A lysine stands out on this face of the target, with neighbouring tyrosines of the starting nanobody resting against it and a patch of isoleucines close by. The target is small ribosomal subunit protein uS9 from Leptospira interrogans serogroup Icterohaemorrhagiae serovar copenhageni.

Target sequence: MAPAKEIWAVGRRKTSVARAKIKEGSGKITVNHKDIKDYLQNRKAIIEEAIRPLSLLNVQDKYDLNLNVTGGGTTGQVGAIRHALARAICRIKPEFRPAVKKEGFLTRDPRMVERKKYGLHKARRGTQFSKR

Starting nanobody: QLQLVESGGGLVQPGGSLRLSCEASGSIFSHNSRAWYRQAPGKQRELVAWINYYDFTKYADSVKGRFTISRDNAKNTVYLQMNSLRPEDTAIYYCAASIYTDGKRTMHWGKGTPVTVSS

Co-folded model of the target and the binder:
């Protein structure tokens, strides 16, 4: 039996690393052998952030994804997952790359532009995002 | 194969409420997205509400704040709670499921349940 084609991608955020395997399927996403909802403790906002590349393209129920995530805390791991999902979808469906890139999902730290653009010297963000 | 059966439609006065149900059978659709559409006479079918496995929702602007979509995965059932109904909500309401098979996305539709909002 010929081996199935497996498409992999790696995402990173801070010290977190996510390895994603993607295939056509029904929308099941597992992280470290758990359903992503269970892994992220049913925290809807965090789950939404992690899967934003899929929801952007309205393909949440089109692919199955199996991720292994290591290192960091919750915030870093969510960023790594999002990054890995973005890269995985661009590999399985290259025509999605322009939309995914436009939203900044292919970079490790999408917040860097906002901090430097306004020159504010605060640790947390307070500036308007619409000035680009 | 997949069957979507709507219920809960009927005649209601303006300002009233109805709860639509859509039960799916013959499938393992817990991961598929579900939606409610409606079609008024002389109009195109339009999305009313959408929900996915992760309970993320979308609503048409005309129903935001008045309608709530929800689901019960154990019963494979999706609900539409419709409050503060207006005559403009009069339509046939269709339950839909989006299924991805063999590289194709297909929409599966119920038969529809009529909703009439009238004095």

Every structure and outcome here is computed, and none is measured. Residues are numbered sequentially along each chain, without an antibody scheme. Mutations are always in the binder and are made on the template, the best design so far.

At the outset, the binder's CDR2 loop covers that lysine, target Lys37, and the isoleucines. CDR1 meets target Lys28, while CDR3 reaches target Glu24, Asp61 and Lys62.

## Tryptophan at 56

Does phenylalanine 56 to tryptophan make the binder stick better? No, predicted binding stays roughly where it was. Phe56 lies against target Lys44, Ile47, Glu48 and Ile51. A larger, mostly nonpolar ring seems tolerable there, although this design cannot be placed reliably.

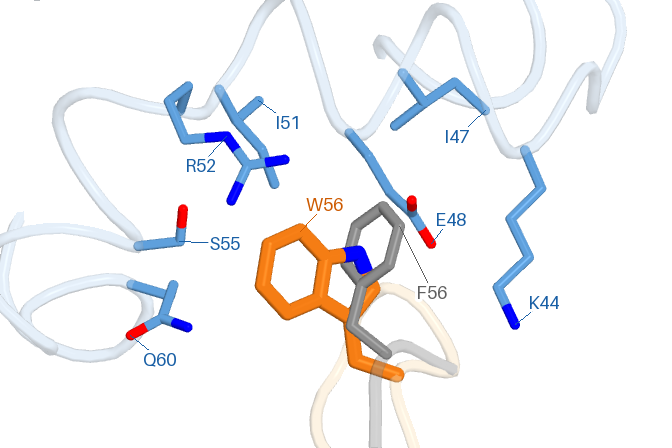
Phenylalanine 56 to tryptophan near target Ile47 and Ile51, with the old side chain gray, the new one orange and target residues blue. Throughout, dashed lines are the polar contacts of just the one model drawn; a bond that most other predictions lack is treated as absent in the text.

## Tyrosine at 56

Does phenylalanine 56 to tyrosine give a poorer binder than the template? Yes, it is predicted to be poorer. Its placement is uncertain, but the added hydroxyl may be costly to bury beside the target's isoleucines.

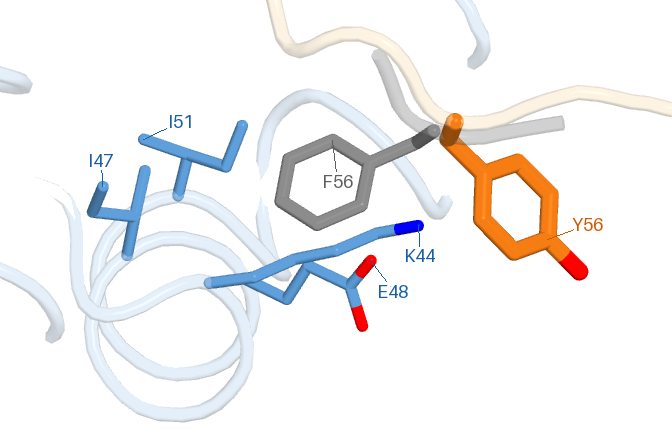
Phenylalanine 56 to tyrosine, with target Lys44, Ile47, Glu48 and Ile51.

## Lysine at 33

Would serine 33 to lysine make a stronger or weaker candidate? Probably weaker, by prediction. Ser33 only grazes target Asp61. Lysine could in principle pair with that acid, but no dependable structure supports such a bridge.

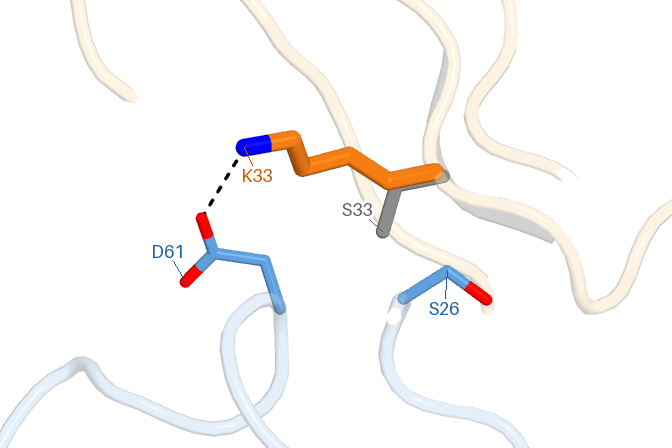
Serine 33 to lysine near target Ser26 and Asp61, with the old binder overlaid on the new pose.

## Isoleucine at 31

Does histidine 31 to isoleucine improve binding? No, predicted binding worsens. His31 rests against target Lys28, and the new contacts are unresolved. A flat, polar ring may suit that spot better than a branched hydrocarbon.

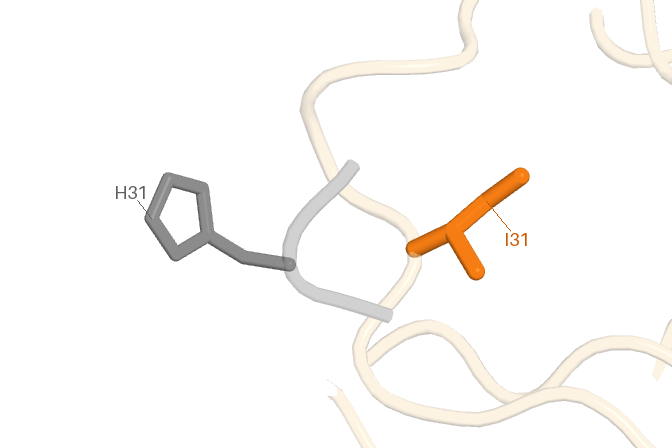
Histidine 31 to isoleucine, with the old binder overlaid on the new pose.

## Valine at 55

Is the aspartate 55 to valine design a poorer binder? No, it is modelled as equivalent, though its position is uncertain. Asp55 hydrogen-bonds to target Lys44 through its own backbone, which may make its side chain dispensable.

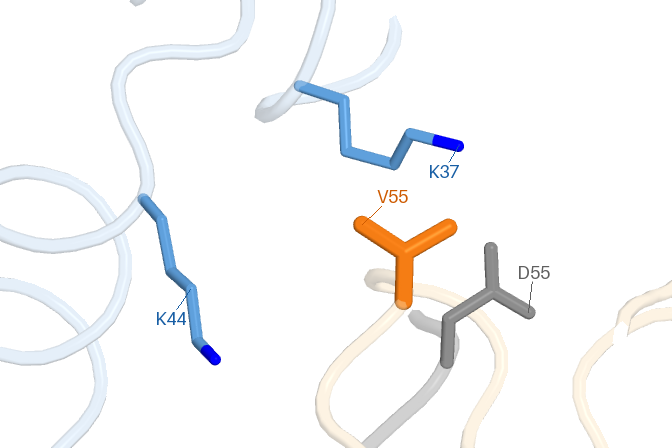
Aspartate 55 to valine, with target Lys37 and Lys44.

## Glutamate at 31, asparagine at 100

Would histidine 31 to glutamate with tyrosine 100 to asparagine be stronger or weaker? Weaker, the prediction suggests. The design gives up the ring against target Lys28 and the ring against target Glu24 and Lys62. No clear arrangement replaces them, and either loss could be responsible.

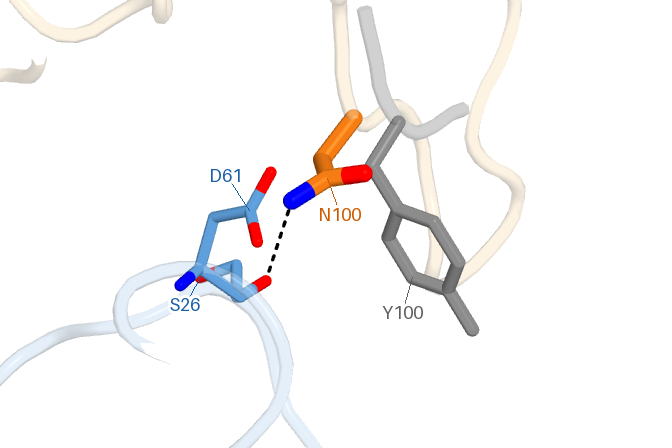
Tyrosine 100 to asparagine near target Ser26 and Asp61, with the old binder overlaid on the new pose.

## Glutamine at 55, valine at 56

Do aspartate 55 to glutamine and phenylalanine 56 to valine help the binder stick? No, computed binding is worse. Valine may be too short to reach target Ile47 and Ile51, but the geometry is unsettled and glutamine could contribute.

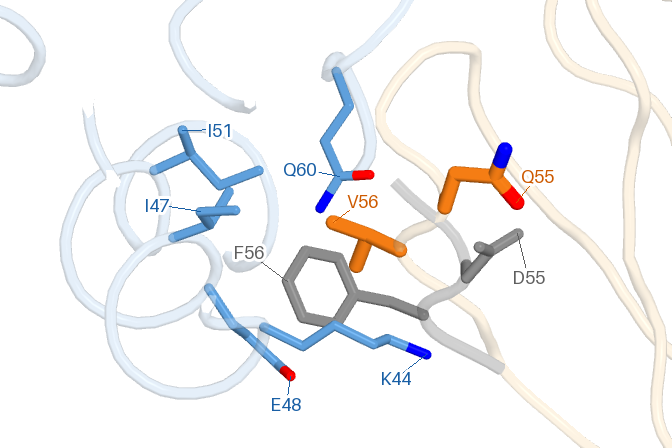
Aspartate 55 to glutamine and phenylalanine 56 to valine, with target Lys44, Ile47 and Ile51.

## Tyrosine at 31, phenylalanine at 100

Do histidine 31 to tyrosine and tyrosine 100 to phenylalanine give a poorer binder? No, a better one is predicted, and both enter the template. Tyr31 keeps the contact with target Lys28, adds target Ser26 and hydrogen-bonds to target Asp35. Phe100 loses the hydrogen bond to target Glu24 but still lies against it, exchanging target Lys62 for Gly25. Either ring may fit its surroundings better.

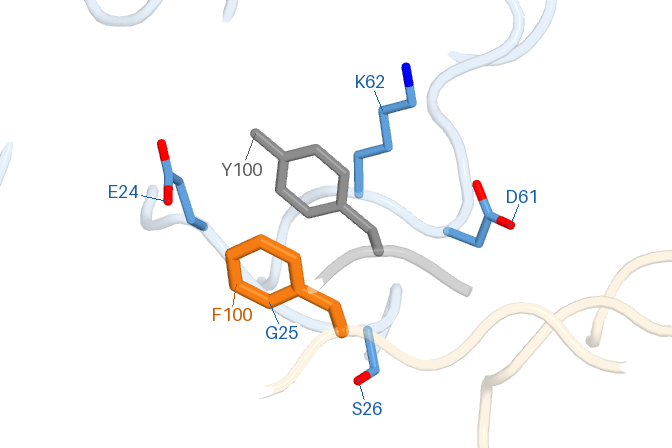
Tyrosine 100 to phenylalanine, with target Glu24, Gly25 and Lys62.

## Histidine at 31, alanine at 57

Would tyrosine 31 to histidine with threonine 57 to alanine be stronger or weaker? Neither; predicted binding is equivalent, so the template stands. His31 loses target Ser26 but retains target Lys28 and the bond to target Asp35, suggesting that either polar ring can serve. Binder position 57 makes no lasting contact before or after.

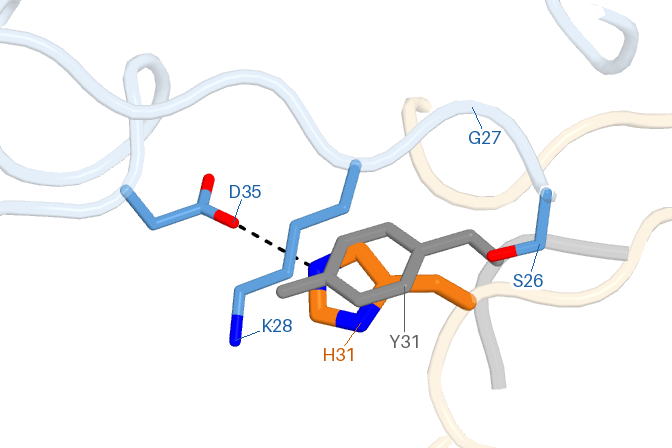
Tyrosine 31 to histidine, with target Ser26, Lys28 and Asp35.

## Aspartate at 52

Does asparagine 52 to aspartate tighten binding? No, the prediction hardly moves, and the mutation is set aside. Asn52 brushes target Gln60, whereas Asp52 presses against it and forms a hydrogen bond. Lost contacts with target Glu48, Asn58 and Asp61 may offset that gain.

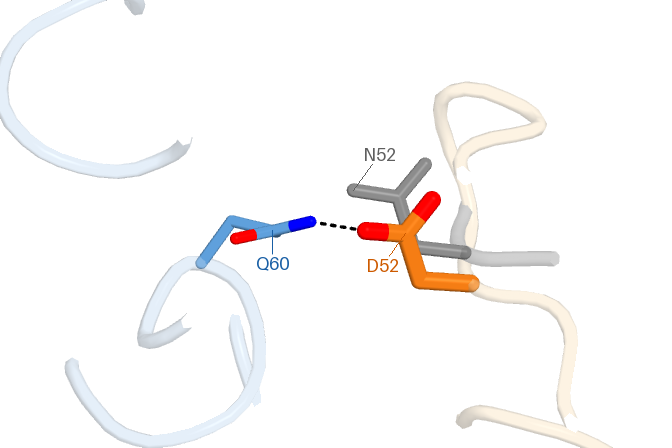
Asparagine 52 to aspartate, with target Gln60.

## Tryptophan at 55

Is the aspartate 55 to tryptophan design a poorer binder? No, it is computed to be equivalent, and Asp55 stays. Tryptophan trades the backbone hydrogen bond for packing against target Lys44 and Ile47, while binder Tyr53 leaves target Lys37. The gains and losses may cancel.

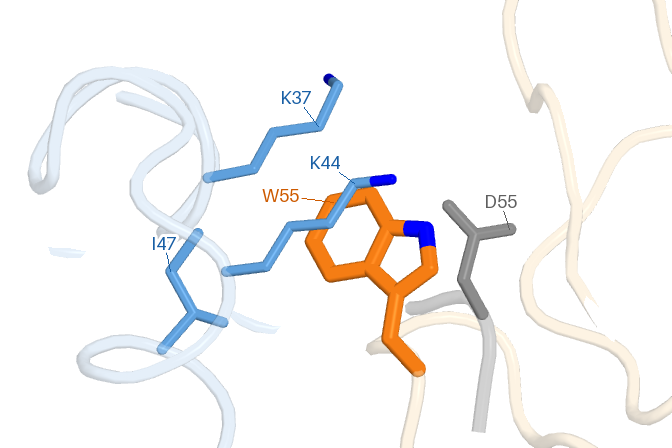
Aspartate 55 to tryptophan, with target Lys37, Lys44 and Ile47.

## Threonine at 31, tyrosine at 50

Would tyrosine 31 to threonine with tryptophan 50 to tyrosine be stronger or weaker? Far weaker in the prediction, with no trustworthy placement. Tyr31 engages target Ser26, Lys28 and Asp35, while Trp50 only skims target Gln60. Threonine probably cannot span the same surface, though Trp50 might also support the binder's own loops.

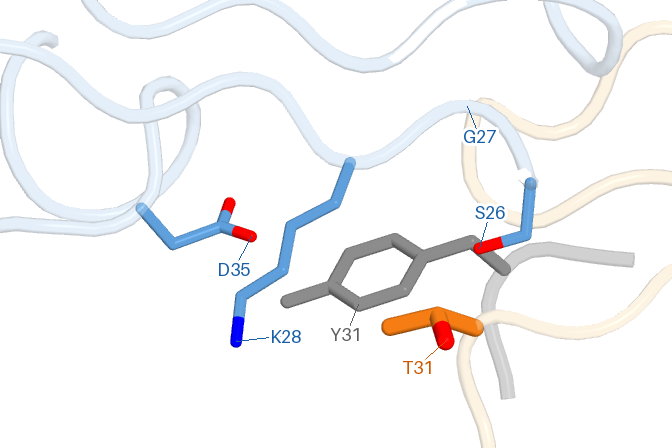
Tyrosine 31 to threonine, with target Ser26, Lys28 and Asp35.

## Aspartate at 52, isoleucine at 107

Do asparagine 52 to aspartate and methionine 107 to isoleucine make the binder stick better? Yes, predicted binding improves, and both are carried forward. Asp52 again bonds to target Gln60, and binder Arg105 gains a hydrogen bond to the backbone of target Lys62. Since Asp52 alone is neutral, Ile107 seems to matter, by itself or in combination. Neither residue at 107 steadily touches the target, so the effect may be indirect.

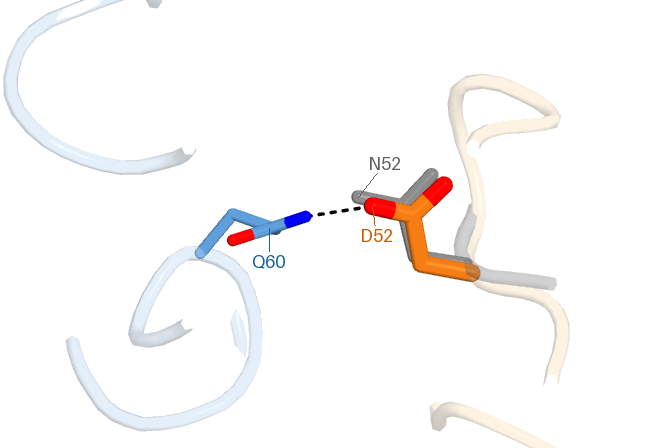
Asparagine 52 to aspartate beside target Gln60.

## Leucine at 29, alanine at 32

Do phenylalanine 29 to leucine and asparagine 32 to alanine give a poorer binder? Yes, poorer as modelled, despite new contacts elsewhere. Alanine cannot keep the hydrogen bond from Asn32 to target Ser26. Binder position 29 has no stable contact either way, but could influence the loop's shape.

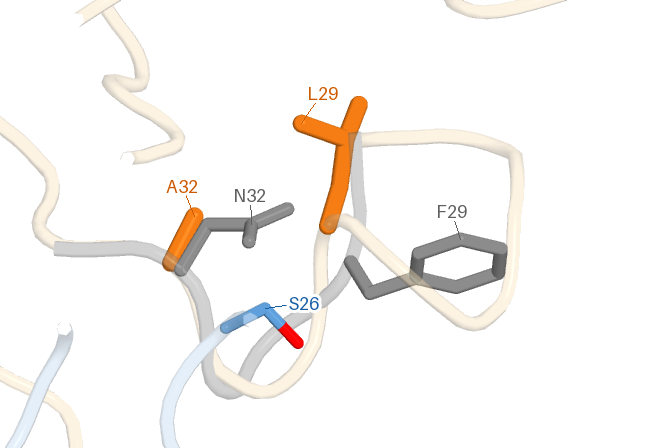
Phenylalanine 29 to leucine and asparagine 32 to alanine, with target Ser26.

## Tyrosine at 103

Would glycine 103 to tyrosine make a stronger or weaker candidate? Slightly stronger by prediction, and it joins the template. Glycine has no steady contact, whereas the ring reaches target Pro3 and Ala4. Covering these small nonpolar residues plausibly extends the interface.

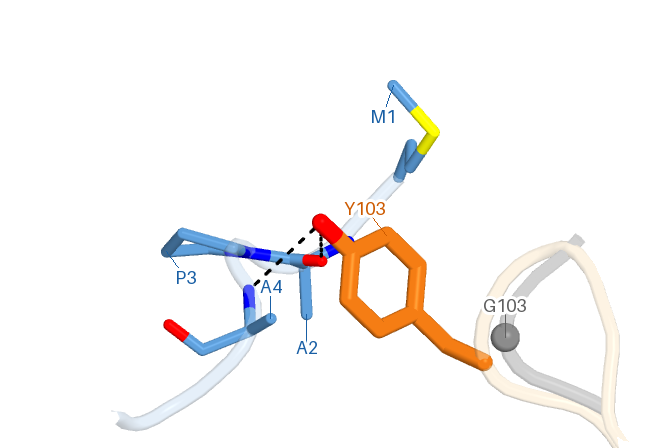
Glycine 103 to tyrosine, with target Met1, Ala2, Pro3 and Ala4.

## Threonine at 53, isoleucine at 103

Do tyrosine 53 to threonine and tyrosine 103 to isoleucine improve binding? No, predicted binding is far worse, and the complex is poorly defined. Tyr53 lies against and hydrogen-bonds with target Asp35 and Lys37, while Tyr103 covers target Pro3 and Ala4. Because adding Tyr103 helps only slightly, losing Tyr53 is the likelier cause, though it is not tested alone.

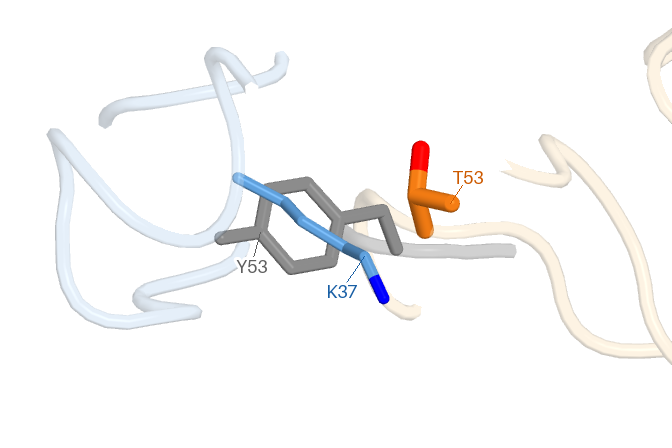
Tyrosine 53 to threonine near target Lys37, with the old binder overlaid on the new pose.

## Isoleucine at 56, valine at 99

Do phenylalanine 56 to isoleucine and isoleucine 99 to valine give a poorer binder? No, an equivalent one is predicted, and neither is kept. In this template Phe56 leans on target Glu48 and Ser55, which Ile56 only brushes. Either residue at 99 just reaches target Ser26. New contacts with target Gln60 and Asp61 may compensate for the looser fit.

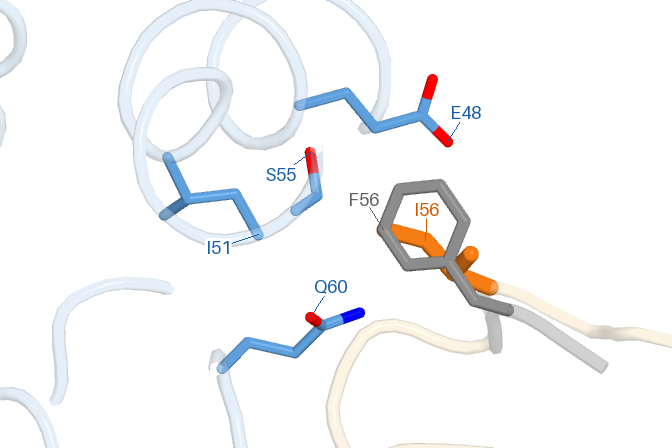
Phenylalanine 56 to isoleucine, with target Glu48, Ile51, Ser55 and Gln60.

## Leucine at 54, histidine at 100

Would tyrosine 54 to leucine with phenylalanine 100 to histidine be stronger or weaker? Far weaker, the prediction says. Tyr54 nestles among target Ile36, Lys37, Ile47, Ile51 and Gln60, and Phe100 covers target Glu24 and Gly25. The mutated binder sits differently, with Leu54 near target Lys21 and Asn66 to Asn68, and His100 on target Thr70. One or both original rings probably anchor the usual orientation.

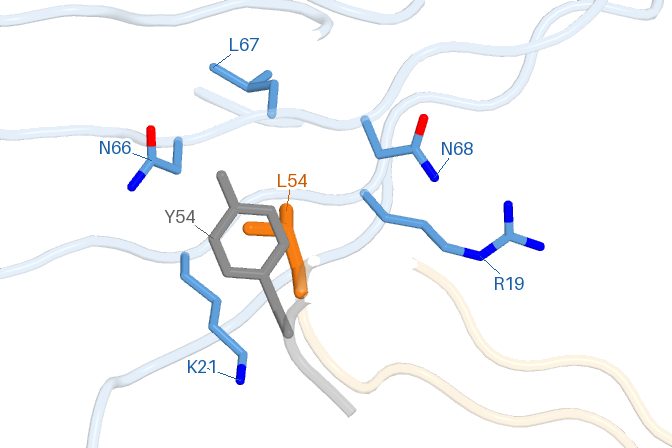
Tyrosine 54 to leucine near target Lys21, Asn66, Leu67 and Asn68, with the old binder overlaid on the new pose.

## What does this target want?

The best design combines histidine 31 to tyrosine, asparagine 52 to aspartate, tyrosine 100 to phenylalanine, glycine 103 to tyrosine and methionine 107 to isoleucine. It is predicted to bind far better than the starting nanobody, with moderate confidence in the modelled interface.

Final sequence: QLQLVESGGGLVQPGGSLRLSCEASGSIFSYNSRAWYRQAPGKQRELVAWIDYYDFTKYADSVKGRFTISRDNAKNTVYLQMNSLRPEDTAIYYCAASIFTDYKRTIHWGKGTPVTVSS

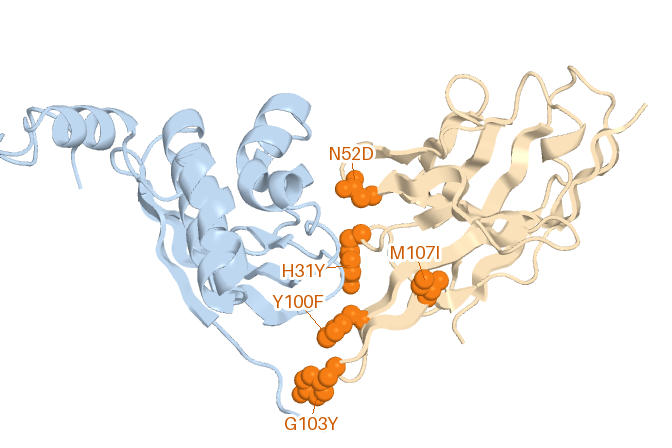
The final complex, with the target pale blue, the binder pale orange and the mutated side chains as orange spheres.

The predictions favor aromatic side chains across the binder's loops: Tyr54 among the target's isoleucines, Tyr53 against target Asp35 and Lys37, a polar ring at 31 beside target Lys28, and Phe100 over target Glu24 and Gly25. Tyr103 adds a little near the target's amino terminus.

Around these rings, the favored design places hydrogen-bonding groups: Asn32 to target Ser26, Ser33 to target Asp61, Asp52 to target Gln60, and Arg105 to the backbone of target Gly25 and Lys62. Asp52 is part of a gain only alongside binder Ile107. Binder position 55 tolerates varied side chains, while 56 appears to prefer a bulky, largely nonpolar one.

The predictions argue against tyrosine at 56, probably against lysine at 33, and against shrinking 29 and 32 together. Above all, they disfavor designs that lose the ring at binder position 31, 53 or 54, although most of that evidence comes from paired mutations.